# Fitting a minibinder to a CarD-like regulator

A protein surface that mixes hydrophobic side chains, charges and exposed backbone poses a chemical problem: a partner must cover the greasy parts while replacing the hydrogen bonds that polar groups lose with their water. The surface here belonged to a CarD-like transcriptional regulator from Eubacteriales.

Target: MFKINQYIVYNSMGVYKIVDIRTEELITNEKIQYYVLEPAFKDNMTIKIPVGNDKVLMRGVISKEDAVSVIEAMPKTETVWISNNKARTDSFMKALRSNECGQLVELIKLLHEEKVERTSLGKKLWKKDEDIMKVAERNLYEEFAIALKISPAEVLPFIREHVS

Starting minibinder, 78 residues: DEEDEEEEEEEEELREIRYYIFLFILNLKEEEEDVRFEFEVREDKDKDGKYSSTTYVFYFFRADNIFVIIEFNIPRKQ

In silico complex, binder last:
């Protein structure tokens, strides 16, 4: 069971803070206990997730030590491009749903390298691939920001400094 | 133009709501073929009537049980 004020990663939707655990009667007229989540880096949004819902993917934010370890491993991450669009999307969606920083790093590195190559030829990434990369980057940088206790804007400079 | 600014802000807020709902649905596609949702809009004012807020509520159901609720509370000054 997660605690009030704990930061968690929810699905592919970024980092959230548990601000309350509450019992309310919802539109179904059932009384349900739920976590109340607010985004770590956005206002005006709330997610309510029933306590005991084992089909909802929630985990705690990684430690600072684990975040640094992931960052240090980034240069050694191997990437292999999948040319079939459907197979590639399926692989990326699996990585997004894994909620694993290492898999997000692999996805982002792969797409970034492809974007650089396409740009050198006057081309763009396929729109779906670019959208997936943006989601992965947002999720990874938000988690790193919380783990390292810095702002999301400071994450990329931190990474560059740490792996140079 | 005050009216043009309000329309731009409202469109941005609705765009952001659509973005998060799209992300949520995107992550459900392969696992939750029988997921349905219901949508509700609530309007509230503070006790002084100085602020109004609009709450957009999405209830997601699996087999008629609620499994996630996503709310957006958008305050607007009067």
């Amino acid at each position: 069971m997660f605690k009030i004020n704990q930061y968690i990663v929810y699905n592919s939707m970024g980092v959230y803070k548990i601000v309350d655990i509450r019992t309310e009667e919802l539109i179904t007229n059932e009384k349900i206990q739920y976590y109340v989540l607010e985004p770590a880096f956005k206002d005006n949004m709330t997610i309510k997730i029933p306590v005991g819902n084992d089909k909802v993917l929630m985990r705690g934010v990684i430690s600072k030590e684990d975040a640094v370890s992931v960052i240090e491993a980034m240069p050694k991450t191997e990437t292999v491009w999948i040319s079939n669009n459907k197979a590639r999307t399926d692989s990326f969606m699996k990585a997004l749903r894994s909620n694993e920083c290492g898999q997000l790093v692999e996805l982002i590195k792969l797409l970034h390298e492809e974007k650089v190559e396409r740009t050198s030829l006057g081309k763009k990434l396929w729109k779906k691939d670019e959208d997936i990369m943006k989601v992965a980057e947002r999720n990874l940088y938000e988690e790193f920001a919380i783990a390292l206790k810095i702002s999301p804007a400071e994450v990329l400079p931190f990474i560059r400094e740490h792996v140079s | 133009d005050e009216e043009d600014e309000e329309e731009e802000e409202e469109e941005e807020e609705l765009r952001e709501i659509r973005y998060y709902i799209f992300l949520f649905i995107l992550n459900l596609k392969e696992e939750e073929e029988d997921v349905r949702f219901e949508f509700e809009v609530r309007e509230d004012k503070d006790k002084d009537g100085k602020y109004s807020s609009t709450t957009y509520v999405f209830y997601f159901f699996r087999a008629d049980n609620i499994f996630v609720i996503i709310e957006f509370n958008i305050p607007r000054k009067q």

Every structure and outcome below is a computational prediction, not an experimental measurement.

Initially, the binder's first helix lay against target Met13, Met93 and Val135, while its third strand paired with the target backbone at Asn44, Thr46 and Lys48. At each step, a script edited the working design, the best binder so far, and the variant was compared with it.

## Step 1

With p.Glu16Val, p.Ile69Tyr and p.Phe72Tyr, the variant ranked worse. Valine gave up the helix's salt bridge from position 16 to target Lys42. On the strand, Tyr69 added packing against target Lys48 and Tyr72 against target Asn44, apparently without compensating. The starting binder remained the working design.

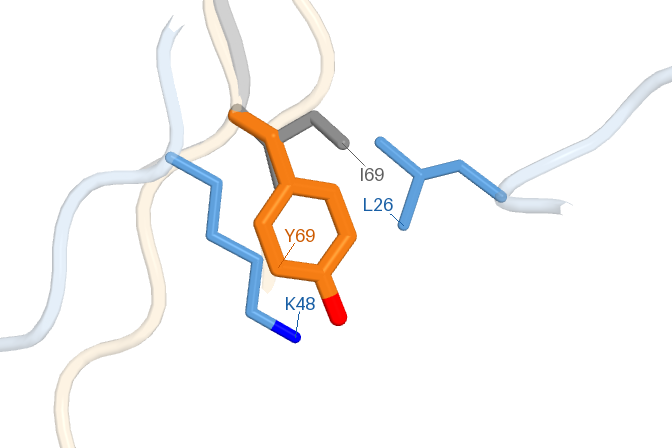
The p.Ile69Tyr edit beside target Leu26 and Lys48, with the old side chain gray, the new one orange and target residues blue. The close-ups each come from a single predicted structure, whose polar contacts are dashed; the text counts only contacts that most of the models share.

## Step 2

The calculation strongly disfavored p.Phe61Ile, p.Phe67Ser and p.Ile70Asn. No reliable binding arrangement emerged. Binder Ile70 had rested against target Ile47, and binder Phe67 had made a backbone hydrogen bond to target Asn53. Making both polar may have undermined the pairing strand or the fold itself.

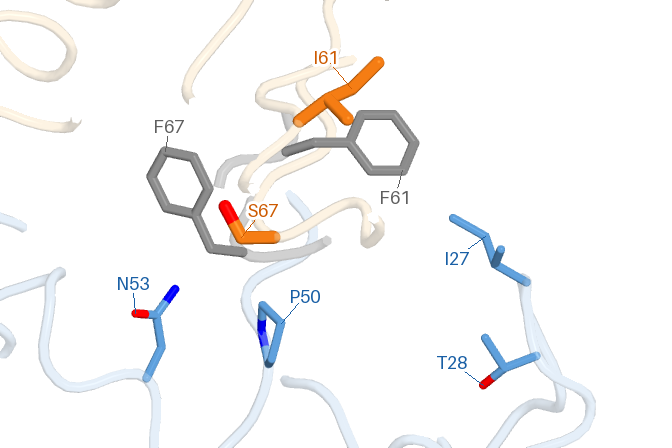
The p.Phe67Ser and p.Phe61Ile edits with target Ile27, Thr28, Pro50 and Asn53.

## Step 3

Predicted binding was essentially unchanged by p.Tyr20Arg, p.Tyr59Phe and p.Ile74Gln. Binder Tyr20 had covered target Met13, Lys42 and Met45. Arginine instead paired with target Asp43 but approached the like charge of target Arg138, effects that may have offset each other. The strand edits concerned peripheral contacts, and nothing was kept.

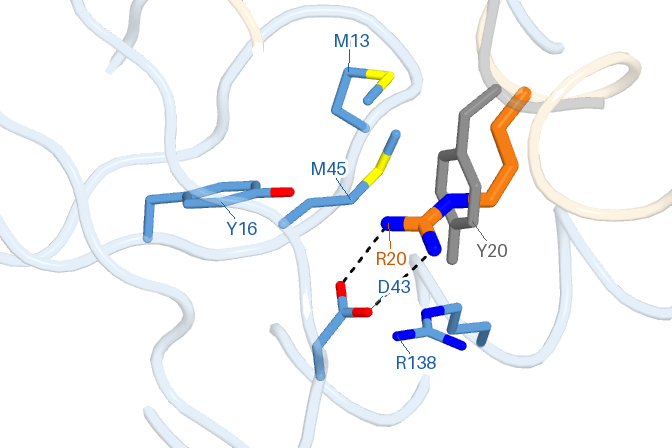
Overlaid poses for p.Tyr20Arg, with target Met13, Asp43, Met45 and Arg138.

## Step 4

Together, p.Tyr19Leu, p.Tyr20Gln and p.Phe72Tyr were predicted to strengthen binding. Both helix tyrosines had hydrogen-bonded to target Arg138. Now Leu19 nestled among target Met93, Ile132 and Val135, while Gln20 bonded to target Asn139 and the backbone of target Met13. This plausibly matched a hydrocarbon to a greasy patch and an amide to polar partners. Binder Tyr72 again reached target Asn44. All three edits entered the working design.

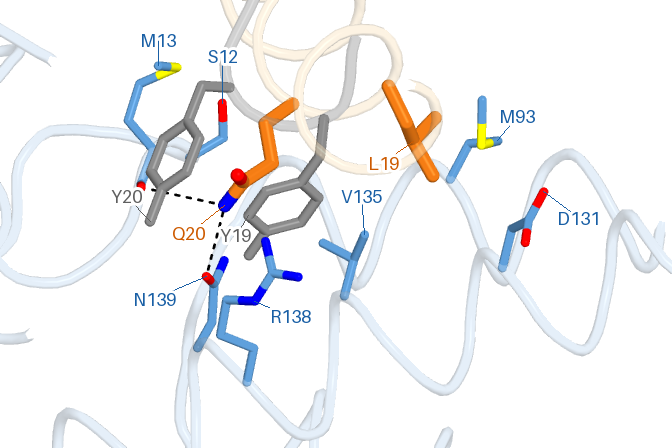
Overlaid poses for p.Tyr20Gln and p.Tyr19Leu, with target Met13, Met93, Val135 and Asn139.

## Step 5

Predicted binding was weaker after p.Leu19Asn, p.Phe22Val and p.Asn73Tyr. The short, polar Asn19 abandoned the hydrophobic patch, a likely cost, and the binder shifted. Position 22 held no lasting contact before or after, while Tyr73 added packing against target Asn44. The variant was dropped.

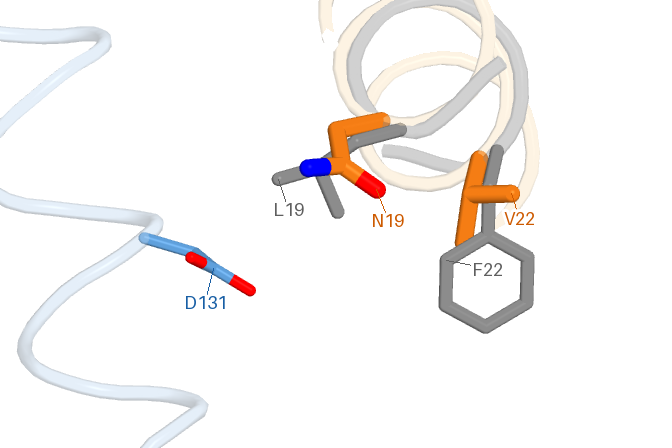
Overlaid poses for p.Leu19Asn and p.Phe22Val, near target Asp131.

## Step 6

The set p.Glu13Ala, p.Phe24Tyr and p.Phe67Leu ranked worse. Alanine could not maintain the bonds from binder Glu13 to target Lys42 and Asn44. Binder Phe24 had touched target Tyr10 through Met13, but tyrosine kept only Met13, perhaps because its hydroxyl fitted poorly. The binder moved, with Leu67 reaching target Asn53 and Lys55.

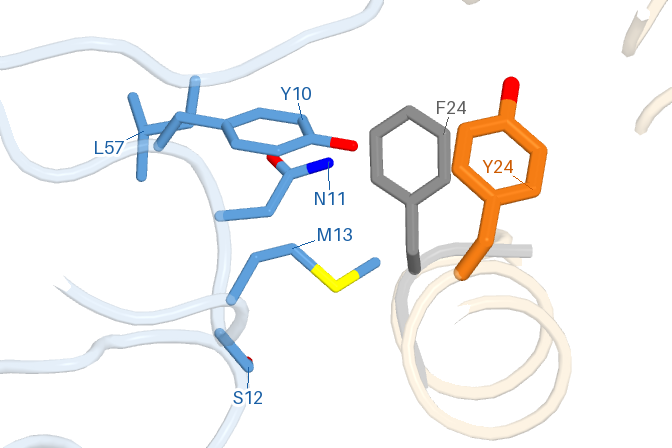
The p.Phe24Tyr edit with target Tyr10, Asn11, Ser12 and Met13.

## Step 7

A large weakening of binding was predicted for p.Leu23Phe, p.Phe24Glu and p.Ile69Tyr. Binder Phe23 traded target Arg97 for Met13. Binder Glu24 hydrogen-bonded to target Tyr10 and Asn11 but left Met13, and desolvating a carboxylate there was probably expensive. Although binder Tyr69 packed broadly, the pose shifted and salt bridges to target Lys42 and Lys134 disappeared.

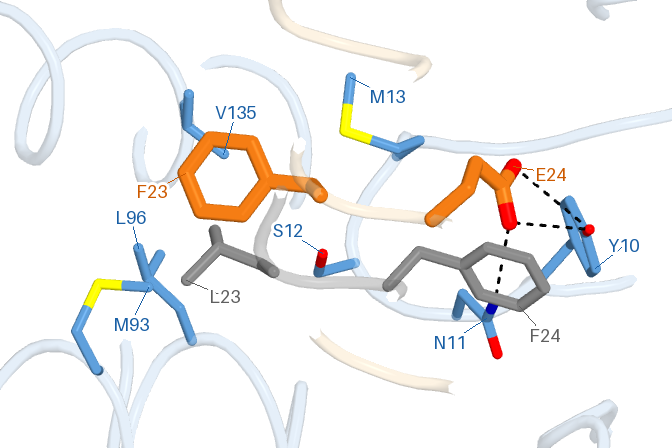
The p.Leu23Phe and p.Phe24Glu edits with target Tyr10, Asn11, Met13, Met93 and Leu96.

## Step 8

The edits p.Glu13Ser, p.Leu19Phe, p.Glu30Gln and p.Arg62Gln were disfavored by the calculation. Neutralizing binder positions 13 and 30 removed salt bridges to target Lys42 and Arg97. Binder Phe19 touched target Asp131 and Val135 but lost Met93 and Ile132, suggesting that a flat ring fitted less well than leucine. Binder Gln62 gained contact with target Lys55.

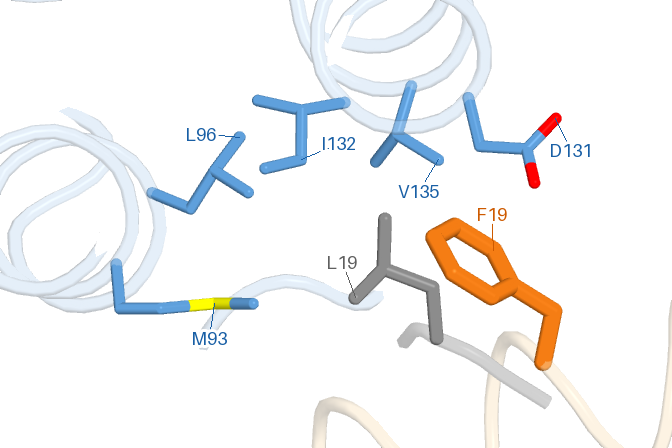
The p.Leu19Phe edit with target Met93, Asp131, Ile132 and Val135.

## Step 9

The variant carrying p.Glu16Val, p.Ser53Lys and p.Asn73Phe ranked better. Binder Val16 packed against target Val135 and Arg138, while binder Glu13 took over the salt bridge to Arg138. That handover may explain why valine was tolerated here, although it had accompanied a loss in step 1. Binder Phe73 retained its backbone bond to target Asn44 and added packing; Lys53 made no lasting contact. This became the working design.

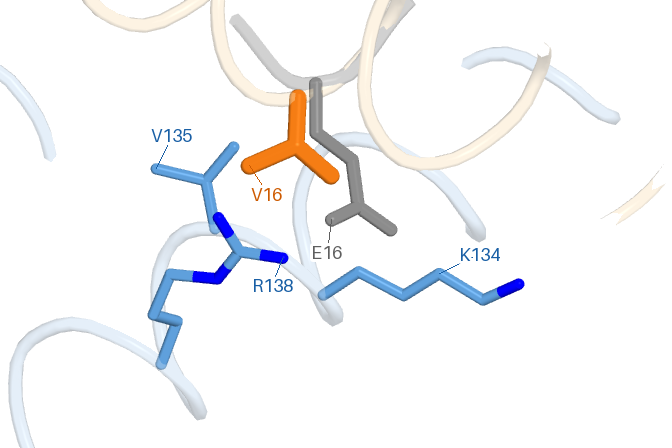
The p.Glu16Val edit with target Lys134, Val135 and Arg138.

## Step 10

Predicted binding was much weaker with p.Arg15Thr, p.Ile66Leu, p.Phe67Trp and p.Glu71Asp. The binder could not be placed reliably. Its Arg15 had paired with target Asp131, Ile66 had touched target Ile27, and Glu71 had bonded to the backbone of target Thr46. Leucine and aspartate favor strands less than the residues they replaced, which may have contributed.

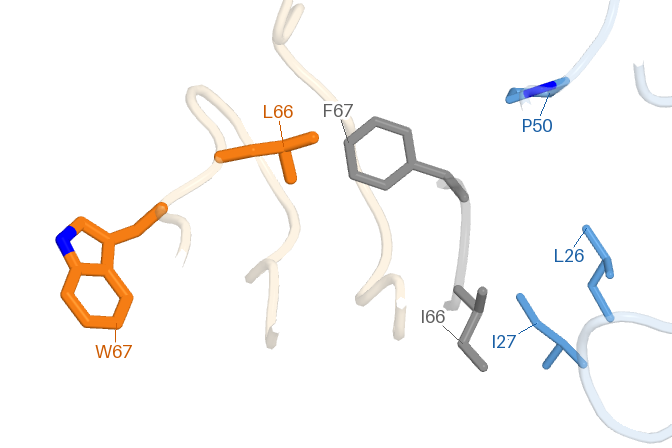
The p.Phe67Trp and p.Ile66Leu edits laid onto the earlier pose, with target Leu26, Ile27 and Pro50.

## Step 11

Combining p.Glu12Arg, p.Arg15Lys, p.Leu23Lys and p.Phe24Met gave a design that ranked far worse. The charge reversal at binder position 12 removed a salt bridge to target Lys134, and Lys15 lost target Asp131. Binder Lys23 left target Met93, Leu96 and Arg97, a plausibly hostile setting for a positive charge. In the shifted pose, binder Met24 lay against target Met13 and Met45.

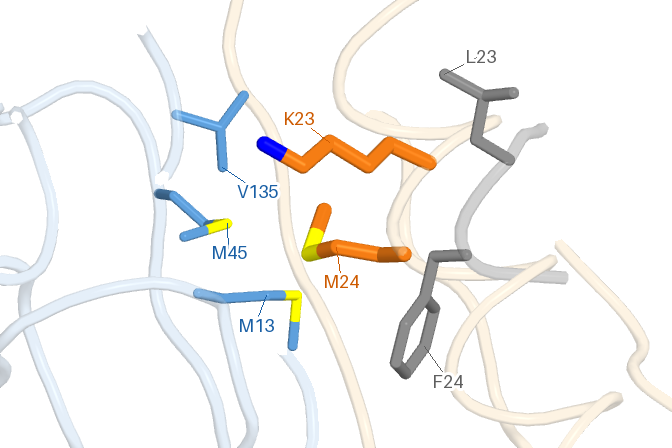
Overlaid poses for p.Phe24Met and p.Leu23Lys, with target Met13, Met45 and Val135.

## Step 12

The edits p.Leu19Arg, p.Leu23Glu and p.Ile66Phe were predicted to weaken binding greatly. Both helix leucines had covered hydrophobic target surface, from which their charged replacements largely withdrew, probably because burying charge is costly. Binder Phe66 extended its packing from target Ile27 to Leu26 and Pro50 without rescuing the variant.

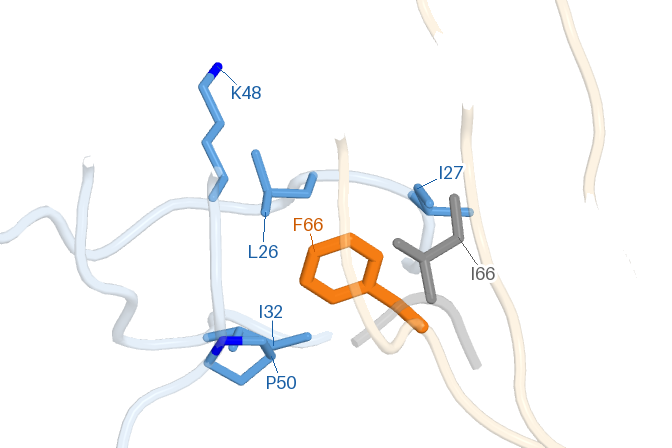
The p.Ile66Phe edit with target Leu26, Ile27 and Pro50.

## Step 13

With p.Glu13Asp, p.Phe24Leu and p.Phe67Lys, the design ranked about the same. Binder Asp13 still engaged target Lys42, Asn44 and Arg138, and Leu24 reproduced phenylalanine's contacts, suggesting that aromaticity was unnecessary there. Position 67 only grazed the target with either side chain. The working design stayed unchanged.

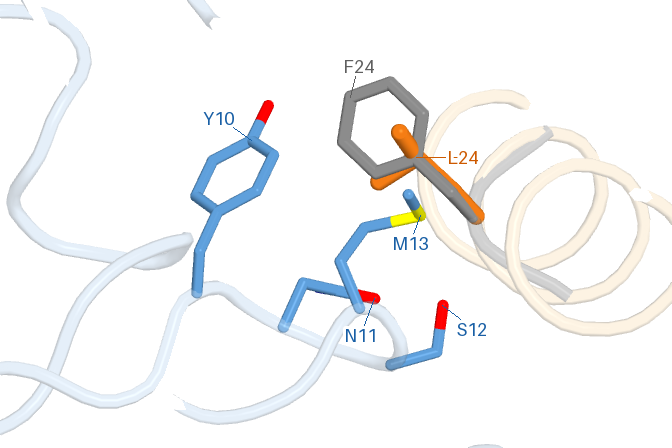
The p.Phe24Leu edit with target Tyr10, Asn11, Ser12 and Met13.

## Step 14

The combination p.Ile17Leu, p.Gln20Ala, p.Ile70Leu and p.Glu71Asp was strongly disfavored. Binder Ala20 lacked the amide that had bonded to target Asn139 and the Met13 backbone, the clearest local loss. The other edited positions kept their contacts, but Leu70 and Asp71 could have destabilized the strand, so alanine could not be singled out.

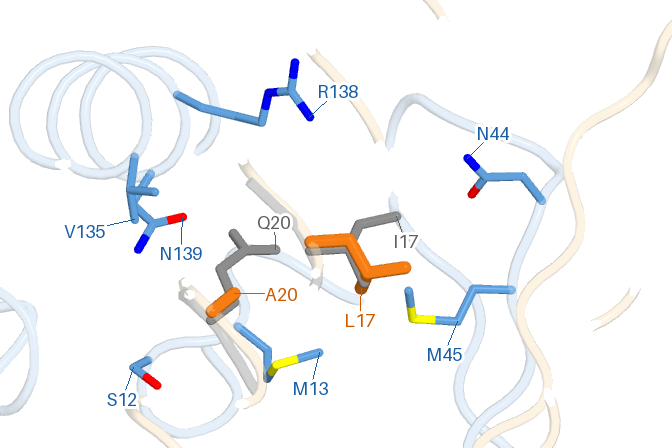
The p.Gln20Ala and p.Ile17Leu edits with target Ser12, Met13, Met45 and Asn139.

## Step 15

The calculation favored p.Glu13Asp, p.Phe24Leu, p.Glu32Tyr and p.Ile69Tyr. The first two preserved their contacts, as in step 13. Binder Tyr32, in a loop, newly reached target Val56, while Tyr69 packed against target Lys48. This added coverage plausibly helped, though Tyr69 had also appeared in losing variants and, unlike in step 13, Phe67 was retained. All four edits joined the working design.

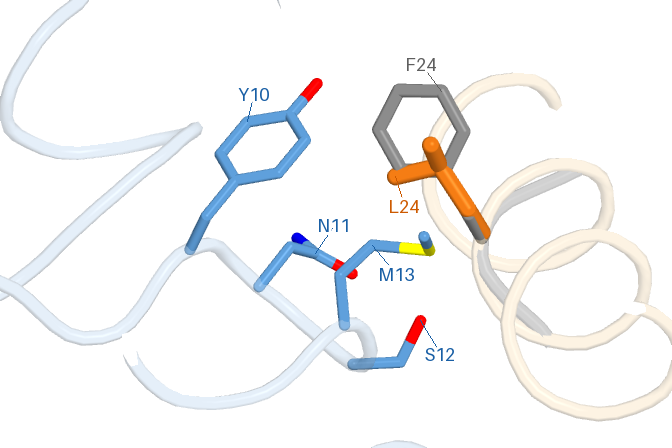
The p.Phe24Leu edit in this variant, with target Tyr10, Asn11, Ser12 and Met13.

## Step 16

Introducing p.Leu19Met, p.Asn65Gln, p.Phe67Ser and p.Tyr69Phe weakened predicted binding. Binder Met19 exchanged target Met93 for Asp131. Binder Phe67 had by now settled against target Pro50, Asn53 and Leu57, which serine was too small to cover. Either loss could have mattered, whereas binder Phe69 kept its contacts and Gln65 stayed peripheral.

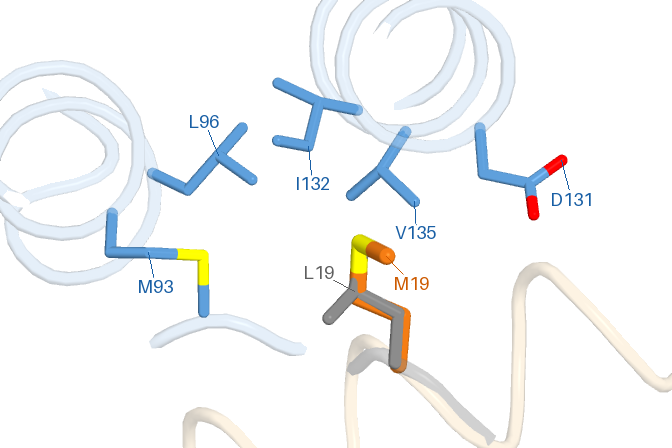
The p.Leu19Met edit with target Met93, Asp131, Ile132 and Val135.

## Step 17

After p.Glu9Asp, p.Arg15Met, p.Gln20Arg and p.Tyr72Asn, the design ranked worse. Binder Arg20 preserved glutamine's bonds and added a salt bridge to target Glu142. However, Asp9 and Met15 gave up bridges to target Lys42 and Asp131, and Asn72 lost packing against target Asn44. These losses apparently outweighed the gain.

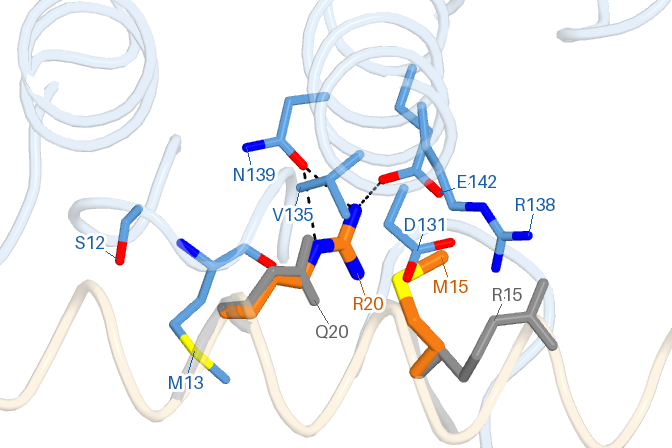
The p.Gln20Arg and p.Arg15Met edits with target Met13, Asp131, Asn139 and Glu142.

## What this target wants

The best design came from step 15 and carried the edits of steps 4, 9 and 15. It ranked far better than the start, with a confidently predicted interface.

Final binder: DEEDEEEEEEEEDLRVIRLQIFLLILNLKEEYEDVRFEFEVREDKDKDGKYSKTTYVFYFFRADNIFVYIEYFIPRKQ

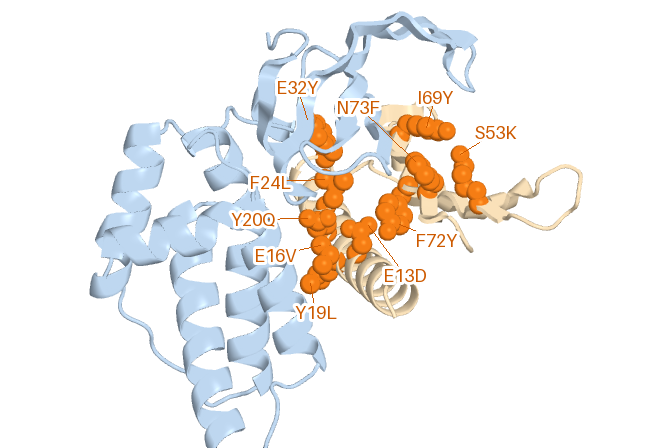
The final complex, with the target pale blue, the binder pale orange and side chains that differ from the start as orange spheres.

Because edits came in groups, individual preferences remain inferences. On the binder helix, the predictions favored leucines at 19 and 23, against target Met93, Leu96, Ile132 and Val135, and leucine or phenylalanine at 24, beside target Met13. Position 20 suited a long hydrogen-bonding side chain, such as glutamine, that reached target Asn139.

Around that core, the calculations favored complementary charge: binder acids at 9, 12, 13 and 30 facing target Lys42, Lys134, Arg138 and Arg97, and binder Arg15 facing target Asp131. Along the pairing strand, they favored intact backbone bonds, isoleucine at 70 and aromatics at 67, 69, 72 and 73, with loop Tyr32 extending the contact surface.

The predictions argued against charge at binder positions 19, 23 and 24, against stripping the surrounding salt bridges, and against poor strand formers at 70 and 71.